One serine distinguishes an acyl carrier protein: in this family it bears the phosphopantetheine arm that holds a growing acyl chain. The target here is the acyl carrier protein of Blepharisma stoltei, and the binder is a nanobody. Every structure and every effect on binding described below is predicted by computation, not measured.

Target sequence: MWSRLRFLSKPVQNHLRYMWQPISSSNSSININRYFATSLASVESAVIEQLKNAEGVEVDKVTSNCFFDEIGLDSLAEIEVLTALEEKFGITLTGEDTDEVRGVPDLVKLILSKVK

Starting nanobody: EVQLLESGGGLVQAGDSLRLSCAASGRTFSSYNMGWFRQAPGKEREFVAAIRSKSGRTYYADSVKGRFTISRDNAKNTVYLQMNSLKPEDTAIYYCAANNTDEIRAIVKPEAYDYWGQGTQVTVSS

Computed backbone of the complex, before any changes:
Amino acid sequence: MWSRLRFLSKPVQNHLRYMWQPISSSNSSININRYFATSLASVESAVIEQLKNAEGVEVDKVTSNCFFDEIGLDSLAEIEVLTALEEKFGITLTGEDTDEVRGVPDLVKLILSKVK
Amino acid sequence: EVQLLESGGGLVQAGDSLRLSCAASGRTFSSYNMGWFRQAPGKEREFVAAIRSKSGRTYYADSVKGRFTISRDNAKNTVYLQMNSLKPEDTAIYYCAANNTDEIRAIVKPEAYDYWGQGTQVTVSS
């Protein structure tokens, strides 16, 4: 039923994380949270949400398979969407990364490749 | 160092066209992303258009999309801004700028540009 969220199995493991190690960063249990947040479904949902919030976008046309030009995403709005996704996932996107990105599937694939 | 010099500004009537040029001298022009920015009196400098060094991908502010075209000629070390269907609100000093960062967020940010021309005045009368 909620099995995806139950991968964070034990409260006991969570208690160990507060043992004043600033490192919560290097612990493998901490990486589990990162992997969960970066699943294909979560990345796709985040991309769609950002596109629906973008200036000038035809919200009813935003789908998991849409192209950016089909939804009215102009170049400035695209940069704003990409910047928000950089911040959300803690990644850096370059012009080279994004030059071939034409729609949601391309962008999801790109983000997944950066978060590994 | 890159030095940038704009030309082609002037006084025109609404509906007219102008072509701005930005000649680059010094170092390797082809490695720089090039941008046009403009500043009207009493306003902050705003993004107009940009073109990336490698891919040639172009970016436009909403207010100019469909009317302005940025292009570059690496053999002549020159970037152009073709401005069609000019409106009085296009009146400003137009600046050419260059950067060599590959971060996507930087393409529209004036603070990410390291080199600037002195500007050329465009005035559009009604």
């Amino acid at each position: 039923m909620w099995s995806r969220l139950r991968f964070l199995s034990k409260p006991v493991q969570n208690h160990l994380r507060y043992m004043w190690q600033p490192i919560s960063s290097s612990n493998s249990s901490i990486n589990i949270n990162r992997y969960f947040a970066t699943s294909l479904a979560s990345v796709e949902s985040a991309v769609i949400e950002q596109l629906k919030n973008a200036e000038g976008v035809e919200v009813d046309k935003v789908t998991s398979n849409c192209f950016f030009d089909e939804i009215g995403l102009d170049s400035l709005a695209e940069i704003e969407v990409l910047t928000a996704l950089e911040e959300k996932f803690g990644i850096t996107l370059t012009g080279e990364d994004t030059d071939e990105v034409r729609g949601v599937p391309d962008l999801v694939k790109l983000i997944l490749s950066k978060v590994k | 160092e890159v030095q940038l010099l704009e030309s082609g500004g002037g006084l025109v009537q609404a509906g007219d066209s102008l072509r701005l040029s930005c000649a680059a001298s010094g170092r390797t022009f082809s490695s720089y992303n090039m941008g046009w920015f403009r500043q009207a009196p009493g306003k902050e400098r705003e993004f107009v258009a940009a073109i990336r060094s490698k891919s040639g991908r172009t970016y436009y502010a909403d207010s100019v999309k469909g009317r302005f075209t940025i292009s570059r000629d690496n053999a002549k070390n020159t970037v152009y801004l073709q401005m069609n269907s000019l409106k009085p609100e296009d009146t400003a000093i137009y600046y050419c700028a260059a950067n060599n960062t590959d971060e996507i967020r930087a393409i529209v940010k004036p603070e990410a540009y390291d080199y600037w021309g002195q500007g050329t005045q465009v005035t559009v009368s009604s």

Residues are numbered sequentially along each chain, not by an antibody scheme. The serine, Ser75, begins a target helix bearing Glu78, Ile79, Leu82 and Glu86. A loop from Thr92 to Thr94 leads into another helix carrying Gly95, Glu96 and Asp99. The nanobody meets this surface mainly through CDR2 and CDR3. Each mutant is made from the working design, the best so far, and compared with it.

The first mutant combines R52S in CDR2 with E103D and I104L in CDR3, and according to the prediction it binds far worse. Originally, binder Arg52 rests on target Gly95, Glu103 on target Thr92, and Ile104 on target Leu82 and Leu93. The mutant has no reliable pose, so the loss cannot be traced to any one mutation.

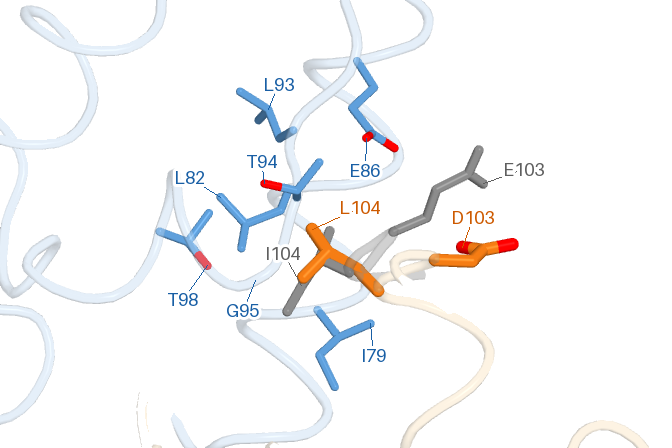
I104L and E103D near target Leu82, Leu93 and Thr94, with old side chains gray, new ones orange and target residues blue. Dashes in these pictures mark polar contacts in a single prediction; the description keeps to bonds found in a majority of the models.

With Y59F in CDR2 and I104H in CDR3, predicted binding improves. Phe59 covers target Ser75 and Ile79 as the tyrosine did. His104 keeps the isoleucine's packing and its backbone hydrogen bond to target Leu93, extends to Ile79, Thr94 and Thr98, and hydrogen-bonds to Glu86, while binder Arg105 loses its salt bridge to that glutamate. A ring that both packs and hydrogen-bonds plausibly suits this partly polar hollow, although the pair cannot be separated here. Both mutations enter the working design.

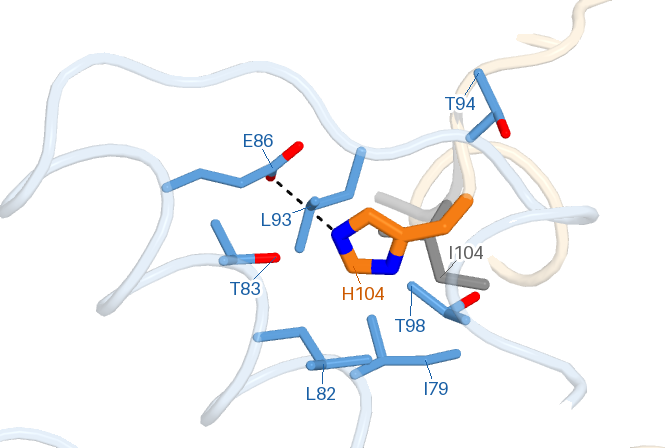
I104H among target Ile79, Leu82, Glu86, Leu93 and Thr98.

When R52E and T58H are made together in CDR2, computed binding drops steeply. In the working design, Arg52 forms a salt bridge with target Asp99, while Thr58 only grazes target Ser75. No dependable pose emerges for the mutant. Repulsion between Glu52 and the aspartate is a reasonable suspect, but His58 may contribute.

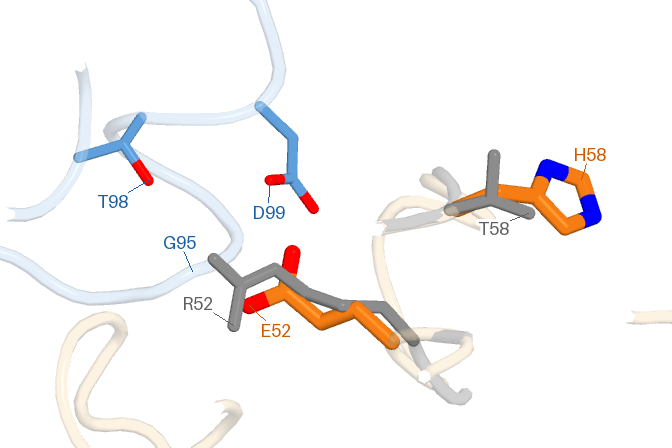
R52E and T58H, laid onto the earlier pose, with target Gly95, Thr98 and Asp99.

For S55T with F59Y, both in CDR2, the forecast is weaker binding. Thr55 preserves the serine's hydrogen bond to target Asp99, and Tyr59 keeps its packing while adding a hydrogen bond to the same aspartate. These contacts do not explain the decline.

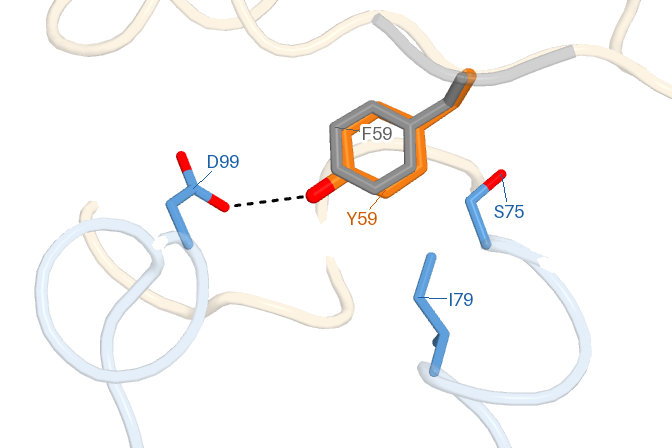
F59Y beside target Ser75, Ile79 and Asp99.

Modelled binding with R52Y alone worsens greatly. The tyrosine still lies against target Gly95 but cannot replace the salt bridge to Asp99, and binder Arg57 loses its own bridge to that residue. The two arginines appear to engage the aspartate as a unit.

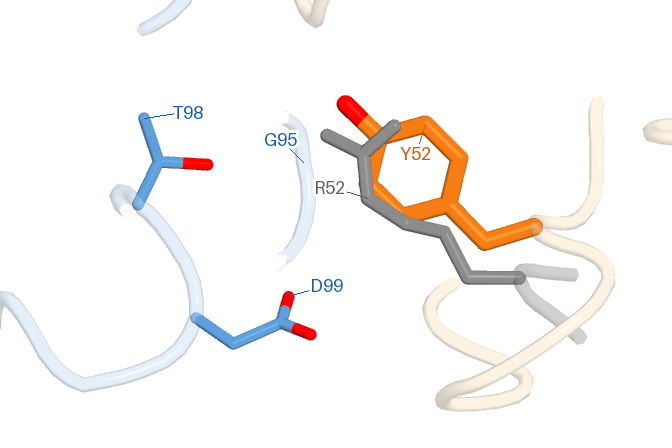
R52Y near target Gly95, Thr98 and Asp99.

The CDR3 mutant K109L is predicted to bind better than the working design. Lys109 has no lasting contact, whereas the leucine settles against target Leu16, outside the original site. The pose shifts, bringing binder Arg105 onto target Trp20 and binder Glu111 into a salt bridge with target Arg17. The gain may come from this added surface, and K109L is carried forward.

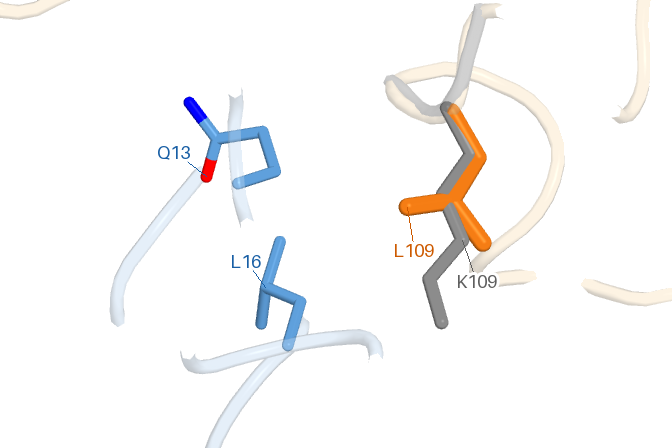
K109L near target Gln13 and Leu16, with the old binder laid onto the new pose.

With S55F, predicted binding deteriorates. The serine's hydrogen bond to target Asp99 disappears, and the phenylalanine leans on target Glu100 instead. The pose moves, and the contacts with target Trp20 and Arg17 are lost. A bulky nonpolar ring seems poorly matched to this acidic patch.

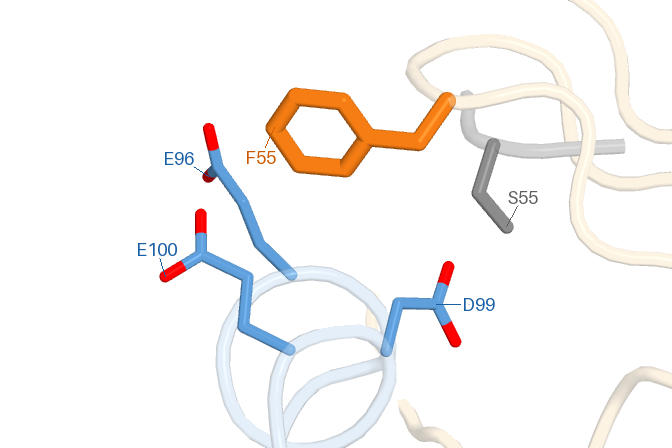
S55F beside target Glu96, Asp99 and Glu100.

The reversion H104I lowers computed binding. Isoleucine retains much of the packing but loses target Ile79, the hydrogen bond to Glu86 and the backbone bond to Leu93. The pose shifts, and binder Arg105 leaves target Trp20. This single mutation shows that the histidine itself contributes to the prediction.

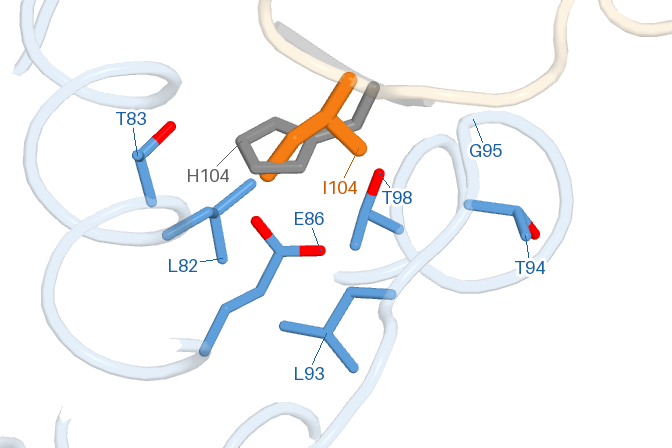
H104I among target Leu82, Glu86, Leu93, Thr94 and Thr98.

For T58G, H104L and R105A together, the expectation is much weaker binding. In a shifted pose, Gly58 gains a backbone hydrogen bond to target Ser75. Leu104, however, packs only against target Leu82 and Leu93, without the histidine's hydrogen bonds, and Ala105 gives up target Trp20 and merely brushes Ile79 and Thr83. The CDR3 losses probably outweigh the new bond.

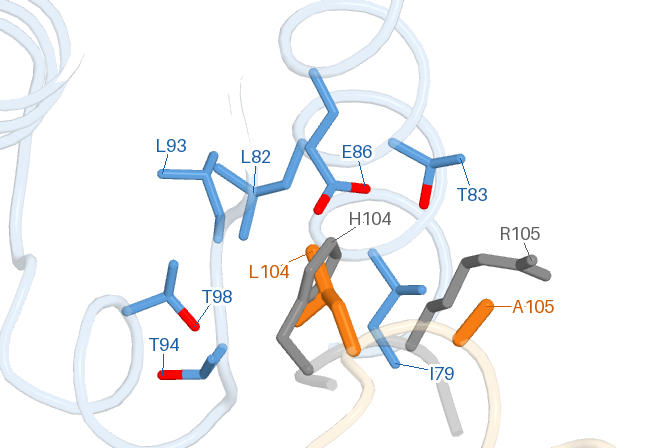
H104L and R105A facing target Ile79, Leu82, Thr83, Glu86 and Leu93.

Modelled binding with R52K, D102E and P110K worsens sharply. The nanobody adopts a different pose, in which Lys52 pairs with target Glu78 instead of Asp99. In CDR3, Asp102 had packed on target Thr94 and made a backbone hydrogen bond with Gly95, but Glu102 scarcely reaches either. Position 110 has no stable contact before or after. Conserving charge at 52 and 102 does not preserve the interface in this combination.

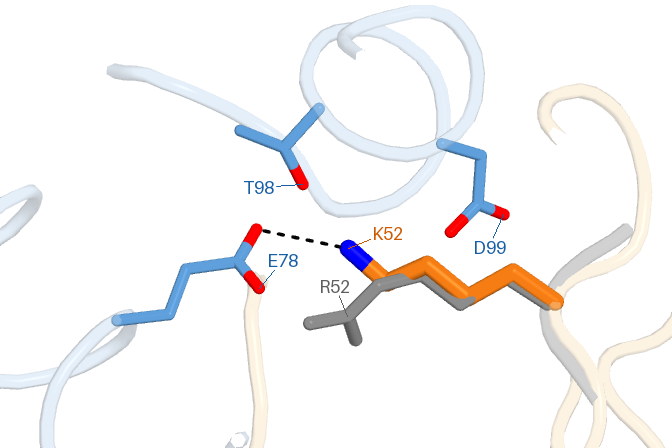
R52K with target Glu78, Thr98 and Asp99, the old binder laid onto the new pose.

The CDR3 mutant combining T101N, E103Y and V108I binds better, according to the prediction. Glu103 made only glancing contact with the target, whereas Tyr103 packs on target Thr92 and Glu86 and hydrogen-bonds to the latter. Ile108 sits against target Ile79, which the valine only skimmed, and position 101 stays free of steady contact. The pose shifts, moving binder Arg105 onto Ile79 and giving up the contacts with target Trp20 and Arg17. Trading an acid for a hydrogen-bond donor near Glu86 plausibly helps, though no mutation is isolated. All three join the working design.

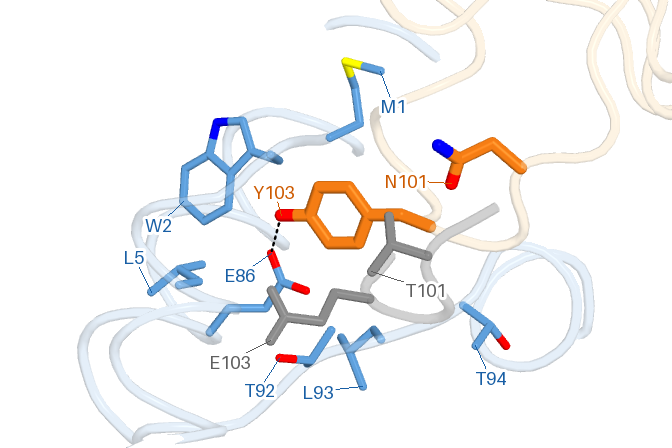
E103Y and T101N with target Trp2, Leu5, Glu86 and Thr92.

With K54R and S55K in CDR2 and Y103N in CDR3, predicted binding declines. Arg54 maintains the lysine's salt bridge to target Glu96. Lys55 exchanges the hydrogen bond to target Asp99 for a salt bridge to Glu100, and Asn103 loses the tyrosine's hydrogen bond and close packing. Either loss could be responsible.

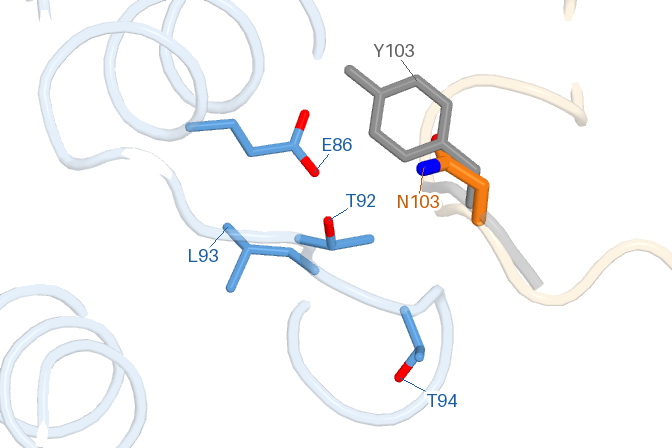
Y103N near target Glu86 and Thr92, with the old binder laid onto the new pose.

Made in this newer background, H104I sends computed binding far down. The backbone bond to target Leu93 survives, but the Glu86 hydrogen bond and the packing on Ile79 and Thr98 go. Binder Asp102 gains a hydrogen bond to the backbone of target Gly95, yet also approaches the like-charged Glu96. Hydrophobic bulk alone appears insufficient at 104.

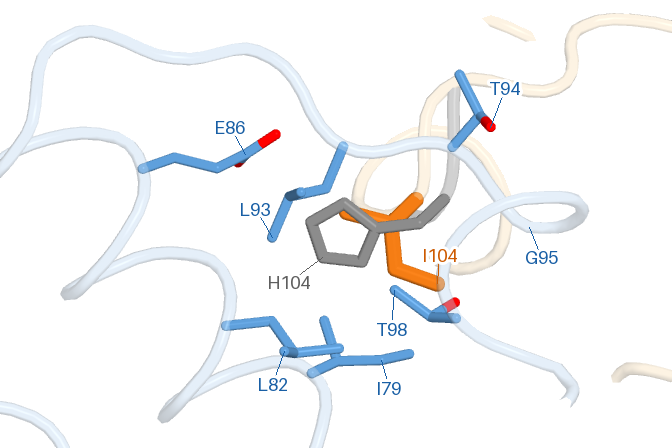
H104I among target Ile79, Leu82, Glu86, Leu93 and Thr98.

For R52S by itself, the forecast is weaker binding. Serine can hydrogen-bond to target Asp99, but the salt bridges from both Arg52 and binder Arg57 disappear. A neutral donor seems to be only a partial substitute.

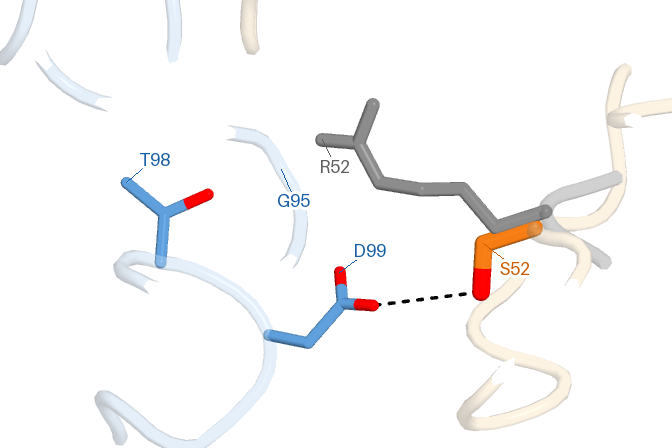
R52S near target Gly95, Thr98 and Asp99.

Modelled binding with R52K, Y103W and I108L worsens. Lys52 keeps the salt bridge to target Asp99 but leaves Gly95, and binder Arg57 again loses the aspartate. Trp103 still hydrogen-bonds to target Glu86 but no longer packs on Thr92, while Leu108 touches target Leu76 as well as Ile79. The disturbed arginine pair is a plausible cause, although the three effects are entangled.

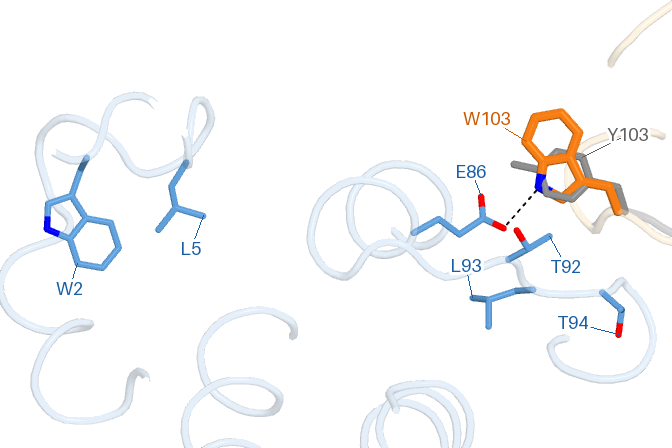
Y103W with target Trp2, Leu5, Glu86 and Thr92.

The best design overall therefore carries Y59F, T101N, E103Y, I104H, V108I and K109L. It has a confidently modelled interface and is predicted to bind far better than the starting nanobody.

Final nanobody: EVQLLESGGGLVQAGDSLRLSCAASGRTFSSYNMGWFRQAPGKEREFVAAIRSKSGRTFYADSVKGRFTISRDNAKNTVYLQMNSLKPEDTAIYYCAANNNDYHRAIILPEAYDYWGQGTQVTVSS

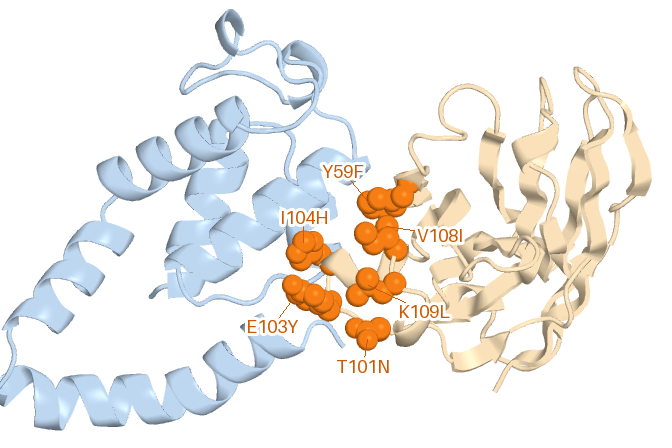
The final complex, with the target pale blue, the binder pale orange and side chains that differ from the start as orange spheres.

Against this target, the predictions favor positive charge and hydrogen-bond donors around a small hydrophobic center. In CDR2, arginines at 52 and 57 share target Asp99, a small serine at 55 hydrogen-bonds to it, and Lys54 pairs with target Glu96. In CDR3, histidine at 104 fills the hollow by target Leu82 and Leu93 while bonding to Glu86, which tyrosine at 103 also engages, and Asp102 holds a backbone bond to target Gly95. Binder Phe59 and Ile108 cover target Ile79, though neither is tested alone. Leucine at 109 is favored when introduced, but its contact with target Leu16 is not part of the final interface. The changes to avoid are replacing Arg52, even with lysine, enlarging Ser55, and putting a purely aliphatic side chain at 104.